# Mutations in a minibinder against glutaredoxin

Target, glutaredoxin: MIKIIGNEGCTACEMVKYLLNKKGVEYTYESLSNLTEDERQSLINQAQSNNMTDLPLIFKDGVQIEKSKIL

Starting minibinder: NEPEALEASSPIVRRFMRTFRRFFGDAALQLLFAILREEAGNERELRELINLFIRFLRSQLGSRFSRRDERELVRYLRRVAAMQ

Co-folded model of the target and the binder:
């Protein structure tokens, strides 16, 4: 299952959703603004440790992947 | 591929391809070309798709993305859509 974390006004986030929709890939999408502070901090820590901090953050089965690997 | 050959003639097109490929990978770039051709007969969808790509590149380049650059990129994307 692919999970995408983005925010309002993120054009790259819109692009990822568009591409996945066109390929018929199932995903969930969540805005950073809807997360609790604990959830946000956990995601930021994980993204920092993976050196993949630019939005959107993309996780496959709970493991962060690079945007270039979504297809 | 013919879309990539057209890329060589325009600095902004080369930058779009490099930026897109860096962000989303080569597979996504090839999907973009396929979608452009698929939507060639649907002007509303094609225009919306082109606008999304334009907004993406503008978000990456900011003030370095001029009105002339935008016109050149639109022209390129419409040429790719017209390819067989």
């Amino acid at each position: 299952m692919i999970k995408i974390i983005g925010n309002e006004g993120c054009t790259a986030c819109e692009m990822v959703k568009y591409l996945l929709n066109k390929k018929g890939v199932e995903y969930t999408y969540e805005s950073l603004s809807n997360l609790t502070e604990d959830e946000r901090q956990s995601l930021i820590n994980q993204a920092q440790s993976n050196n993949m901090t630019d939005l959107p953050l993309i996780f496959k089965d709970g493991v962060q992947i690079e945007k270039s690997k979504i297809l | 591929n013919e879309p990539e050959a057209l890329e060589a003639s325009s600095p902004i097109v080369r930058r779009f391809m490099r930026t897109f490929r860096r962000f989303f990978g080569d597979a996504a770039l090839q999907l973009l070309f396929a979608i452009l051709r698929e939507e060639a007969g649907n002007e509303r969808e094609l225009r919306e798709l082109i606008n999304l790509f334009i907004r993406f590149l503008r978000s990456q380049l900011g003030s370095r993305f001029s009105r002339r650059d935008e016109r050149e990129l639109v022209r390129y994307l419409r040429r790719v859509a017209a390819m067989q």

Every structure and every change in binding described here is a computational prediction, not a measurement.

Variant 1. Against the reference (the best design so far, here the starting one), F24H likely loses on binding by a wide margin. F24, in the binder's first helix, sits against target A12, M15, V16 and L19, a nonpolar patch on a helix. The variant cannot be placed on the target with confidence, so the contacts of H24 are unknown. A smaller, more polar ring is probably a poor match for this patch, and F24 stays.

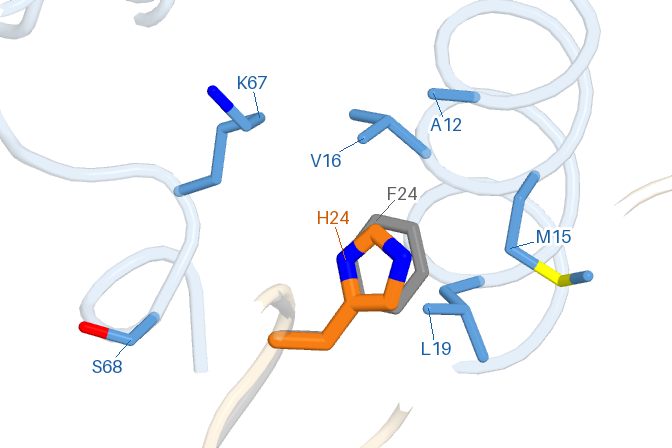
F24H laid onto the reference's pose, with the old side chain in gray, the new one in orange, and target A12, M15, V16, L19, K67 and S68 in blue. In every panel, a dashed line is a polar contact in that particular model; some don't hold up in repeat predictions, and the text doesn't count them.

Variant 2. With F24E, the binder is predicted to hold the target far less firmly than the reference does. Again there is no reliable bound structure. Glutamate would put a charge where phenylalanine covers target A12, M15, V16 and L19, and stripping water from that charge is presumably costly. The reference is unchanged.

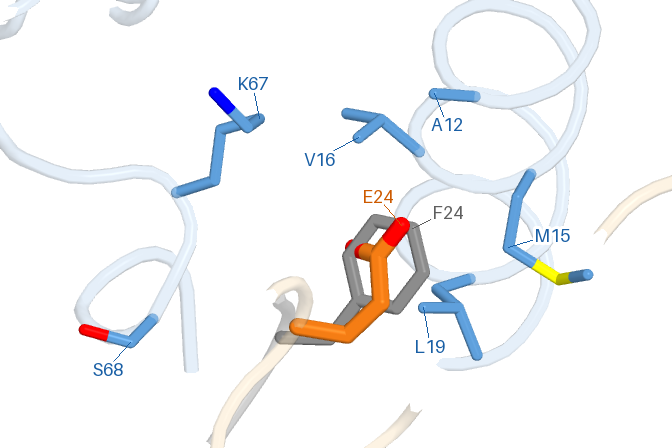
F24E superimposed on the reference's pose, with target A12, M15, V16, L19, K67 and S68.

Variant 3. Following F23N, the binder is expected to bind much more tightly. F23, in the first helix, rests against K67 in a target loop and makes a backbone-to-backbone hydrogen bond with target S68. N23 preserves both interactions and adds a hydrogen bond to K67, while binder F24 also comes into contact with that lysine. A polar amide plausibly suits this charged neighbor better than a phenyl ring, though the gain cannot be assigned to any one contact. This variant becomes the reference.

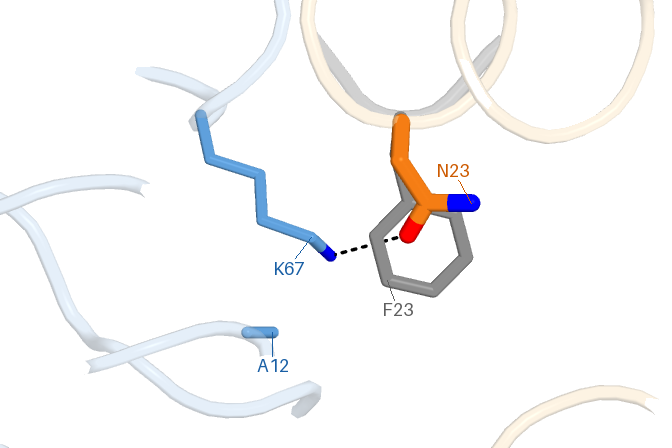
F23N, shown with target A12 and K67.

Variant 4. With F20W, computed binding comes out far weaker than for the reference. F20, in the first helix, contacts target M15. Tryptophan reaches both M15 and L19 on the target, and binder L31 also meets L19. These added contacts do not explain the loss; the larger ring may be hard to accommodate between the two proteins. F20 is retained.

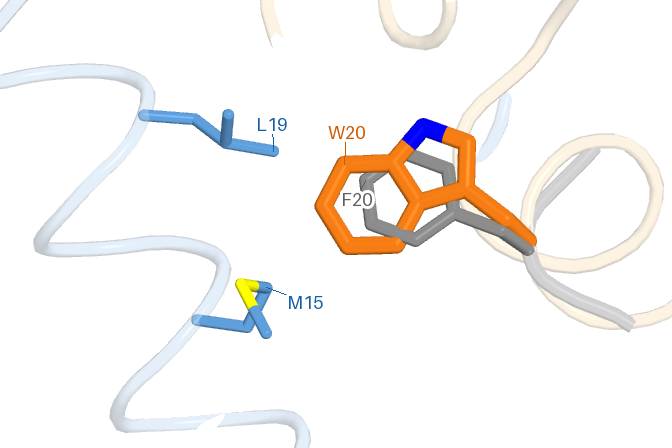
F20W, shown with target M15 and L19.

Variant 5. Against the reference, S59D likely ties on binding. S59, in the third helix, only grazes target T11, whereas aspartate lies against it and forms a hydrogen bond. Binder L31 also picks up contact with target L19. The new bond may do little more than replace bonds to water, and the mutation is not carried forward.

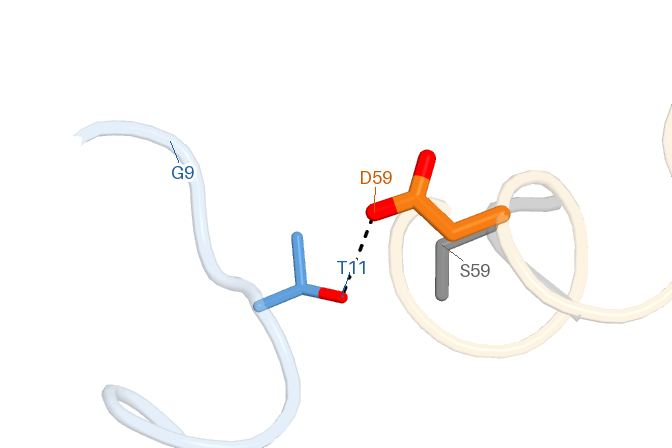
S59D, shown with target G9 and T11.

Variant 6. With A28P, the modelled binder holds the target much less firmly. A28, in the second helix, fits against target L19, while proline only skims target L19 and L71. Binder L32 gains contact with L19, but binder F24 loses it, and binder N23 gives up its hydrogen bonds to target K67 and S68. Proline restricts the backbone and lacks an amide hydrogen, so it probably shifts the region where the first two helices join. A28 stays.

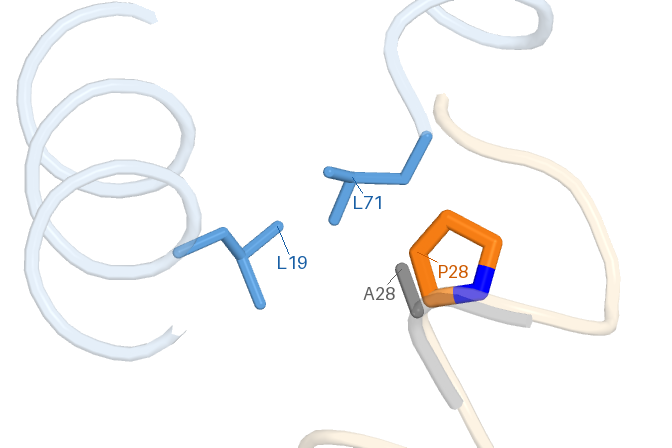
A28P, shown with target L19 and L71.

Variant 7. Following F20Y, the binder is predicted to bind far less tightly. Tyrosine meets target M15 just as phenylalanine does, so the contacts offer no explanation. Both tyrosine and tryptophan add bulk and a polar group, which suggests that binder position 20 occupies a snug, nonpolar space. The reference keeps F20.

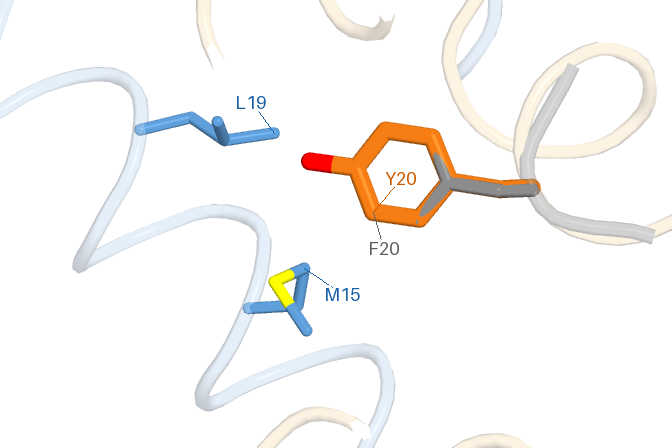
F20Y, shown with target M15 and L19.

Variant 8. With F56I, predicted binding comes out weaker than for the reference. F56, in the third helix, covers target A12 and M15; isoleucine keeps M15 but trades A12 for T11. Binder N23 also loses its hydrogen bond to target K67, and binder L52 its contact with target Y18. The shorter, branched side chain may seat the binder differently from the broad ring. The mutation is set aside.

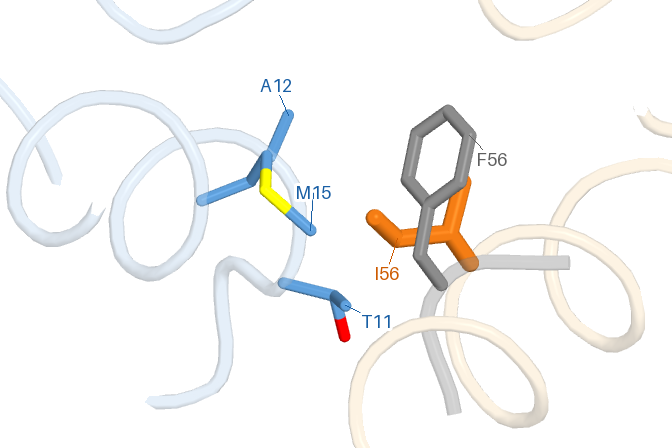
F56I, shown with target T11, A12 and M15.

Variant 9. Against the reference, L32V likely wins on binding. L32, in the second helix, has no consistent contact with the target, and valine only brushes target L19. So faint a contact hardly explains the gain, although a smaller side chain might let the helix settle more favorably. L32V joins F23N in the new reference.

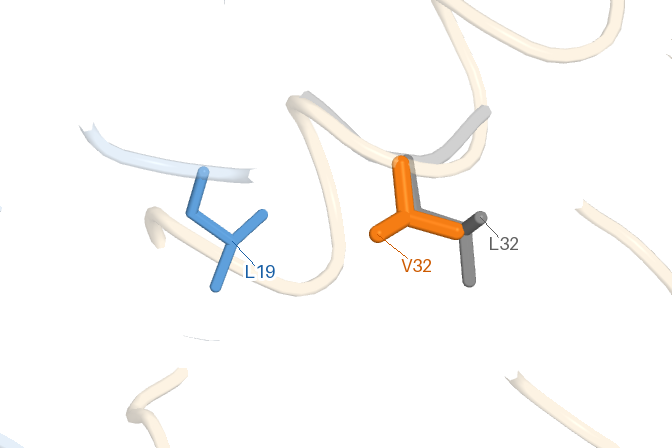
L32V, shown with target L19.

Variant 10. With F53I, the binder is predicted to hold the target more firmly. F53, in the third helix, presses against target M15, which isoleucine scarcely reaches. Elsewhere, binder A27 gains contact with target L71, binder L31 meets target L19, and binder E45 forms a salt bridge with target K22. In exchange, binder F24 loses target L19 and binder F56 loses target M15. Removing bulk seems to allow a better overall fit, even as the local contact fades. F53I is carried forward into the reference.

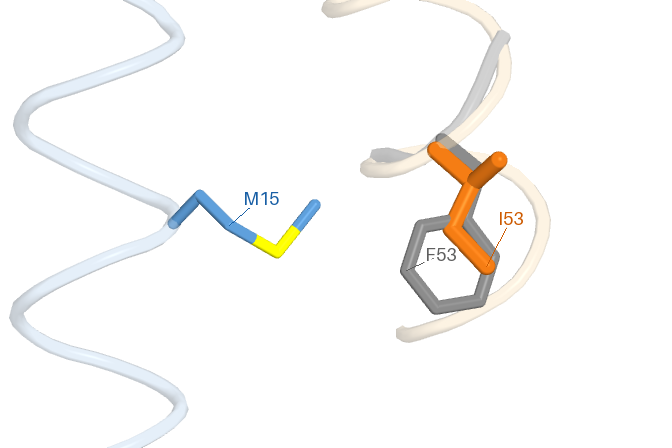
F53I, shown with target M15.

Variant 11. Following L31Y, the binder is expected to bind about as tightly as the reference. L31, in the second helix, lies against target L19 and K23. Tyrosine leaves L19, contacts target K22, K23 and L71, and hydrogen-bonds to the backbone of both lysines. The new interactions may simply offset the lost nonpolar contact. L31 stays.

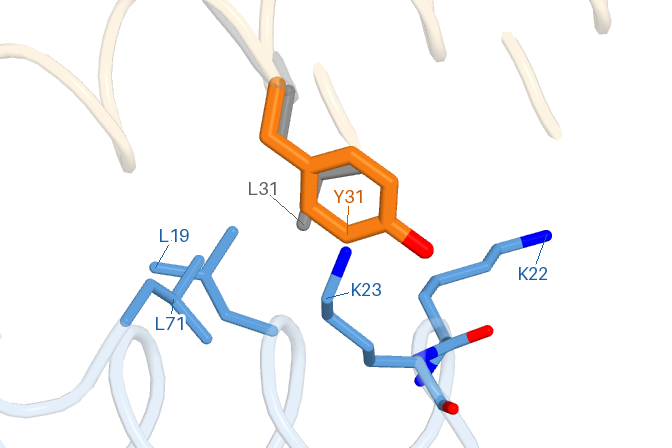
L31Y, shown with target L19, K22, K23 and L71.

Variant 12. With L31E, computed binding comes out about equal to that of the reference. Glutamate gives up target L19, lies along target K23 and L71, and forms a salt bridge with K23. A charge is probably tolerated here because the target offers an opposite charge close by. The reference does not change.

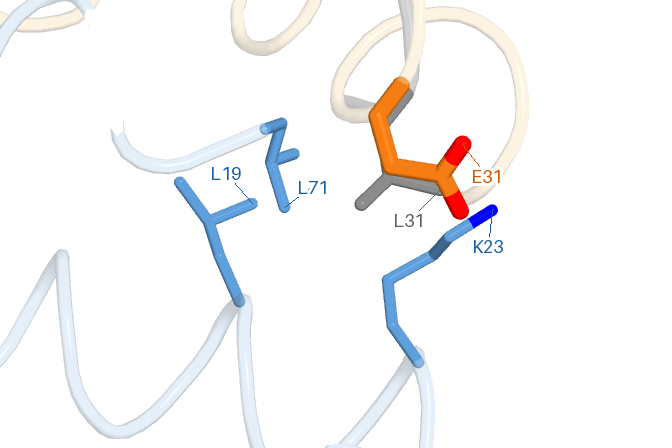
L31E, shown with target L19, K23 and L71.

Variant 13. Against the reference, V13G is a predicted tie on binding. Neither residue at this first-helix position makes lasting contact with the target, although the salt bridge from binder E45 to target K22 disappears. Glycine generally destabilizes helices, so the tie should not be read as evidence that the fold is equally stable. V13 is retained.

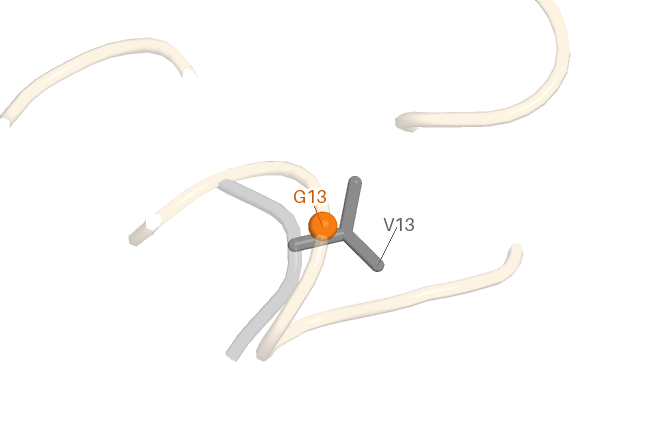
V13G, with no target residue near enough to be drawn.

Variant 14. With N23Q, the modelled binder holds the target about as firmly as the reference. Glutamine reproduces asparagine's contact and hydrogen bond with target K67, along with the backbone bond to target S68. The site appears to accept an amide of either length. N23 remains in place.

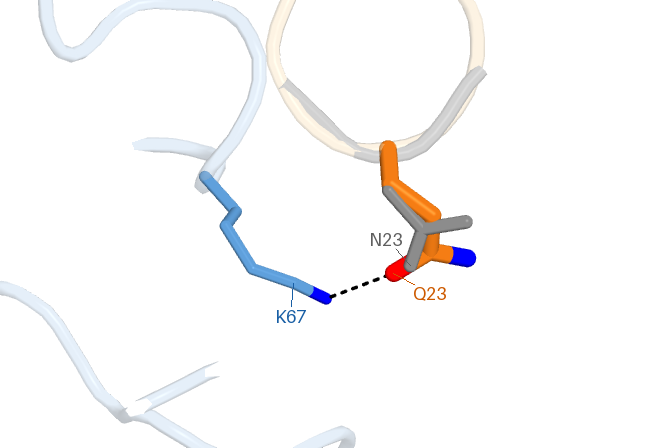
N23Q, shown with target K67.

Variant 15. Following L31F, the binder is predicted to bind roughly as tightly as the reference. Phenylalanine keeps leucine's contacts with target L19 and K23 and adds target K22 and L71, while binder N23 loses its hydrogen bond to target K67. With leucine, tyrosine, glutamate and phenylalanine all level, this mixed nonpolar and charged surface seems to accept several chemistries. The mutation is not adopted.

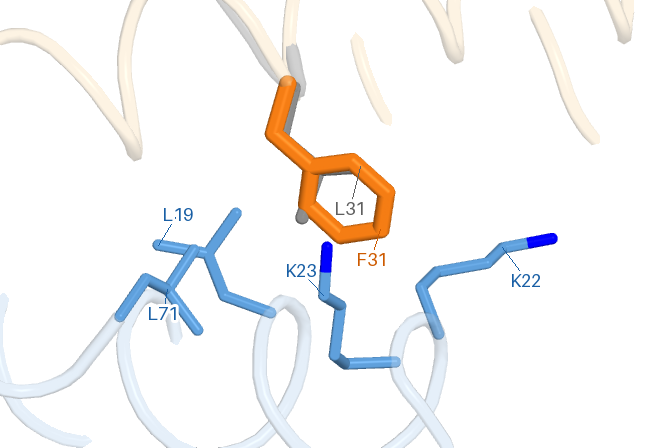
L31F, shown with target L19, K22, K23 and L71.

Variant 16. With R15E, predicted binding comes out level with the reference. Neither arginine nor glutamate at this first-helix position engages the target consistently, which probably explains why reversing the charge matters so little. R15 stays.

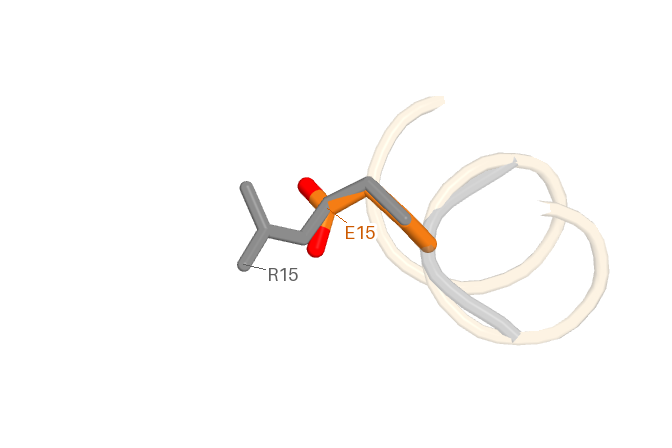
R15E, with no target residue close enough to appear.

Variant 17. Against the reference, E45A likely ties on binding. E45, in the third helix, forms a salt bridge with target K22, and alanine leaves no steady contact in its place. Binder E39 also pairs with that lysine, which may make a second acidic partner dispensable. The reference keeps E45.

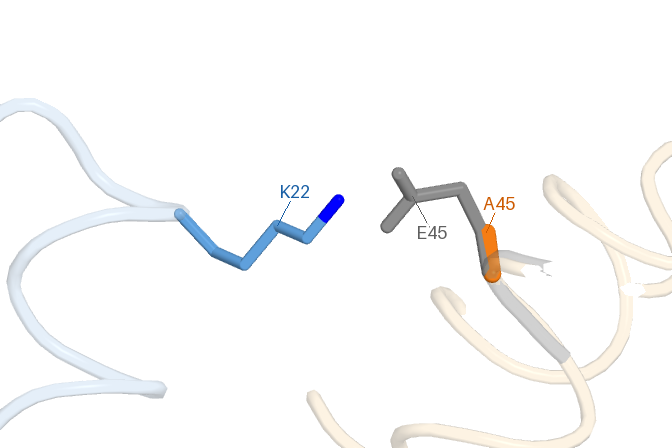
E45A, shown with target K22.

Variant 18. With L49I, the binder is expected to hold the target about as firmly as before. Both side chains at this third-helix position rest on target Y18, and binder E48 gains contact with it too. The two isomers apparently give the tyrosine ring a similarly useful nonpolar surface. L49 is retained.

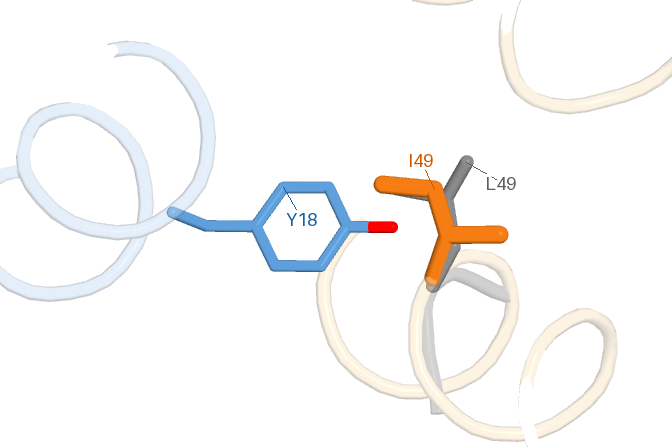
L49I, shown with target Y18.

Variant 19. Following R55S, the binder is predicted to bind about as tightly as the reference. R55, in the third helix, lies against target T11 and forms a salt bridge with target E14. Serine keeps only a glancing contact with T11, and binder A27 loses contact with target L71. The salt bridge may return little more than it costs to desolvate and immobilize a long, charged side chain. R55 stays.

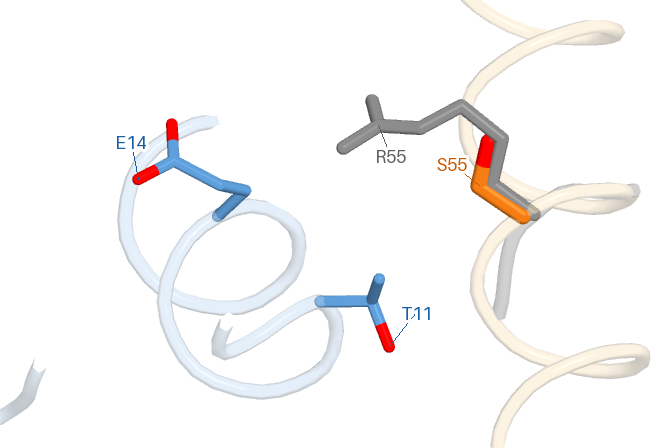
R55S, shown with target T11 and E14.

The best design in the series is variant 10, which carries F23N, L32V and F53I. Its predicted binding is far better than that of the starting design, and its interface is modelled with confidence.

Final sequence: NEPEALEASSPIVRRFMRTFRRNFGDAALQLVFAILREEAGNERELRELINLIIRFLRSQLGSRFSRRDERELVRYLRRVAAMQ

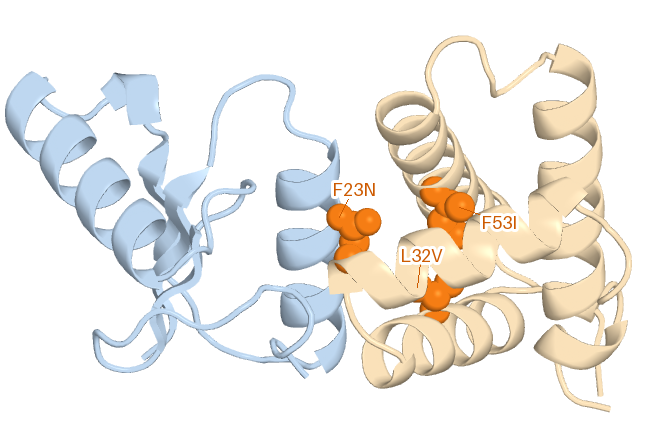
The whole final complex, with the target in pale blue, the binder in pale orange, and the side chains that differ from the start as orange spheres.

Against glutaredoxin, the predictions favor a nonpolar center over target A12, M15 and V16, supplied by phenylalanines at binder positions 20, 24 and 56. Beside it, they favor an amide, asparagine or glutamine, at binder position 23, facing the target loop at K67 and S68. They also prefer the smaller valine to leucine at binder position 32 and isoleucine to phenylalanine at 53, although both make little direct contact. Binder L49 and L52 cover target Y18, with isoleucine serving equally at 49 and position 52 untested.

The predictions are more permissive around target T11, E14, K22 and K23. Binder position 31 accepts aliphatic, aromatic or acidic side chains, added polar bonds at 31 or 59 bring no clear gain, and the salt bridge from either binder E45 or R55 can be removed on its own. What they argue against is histidine or glutamate at binder position 24, a larger or more polar ring at 20, isoleucine in place of the ring at 56, and proline in place of the small alanine at 28.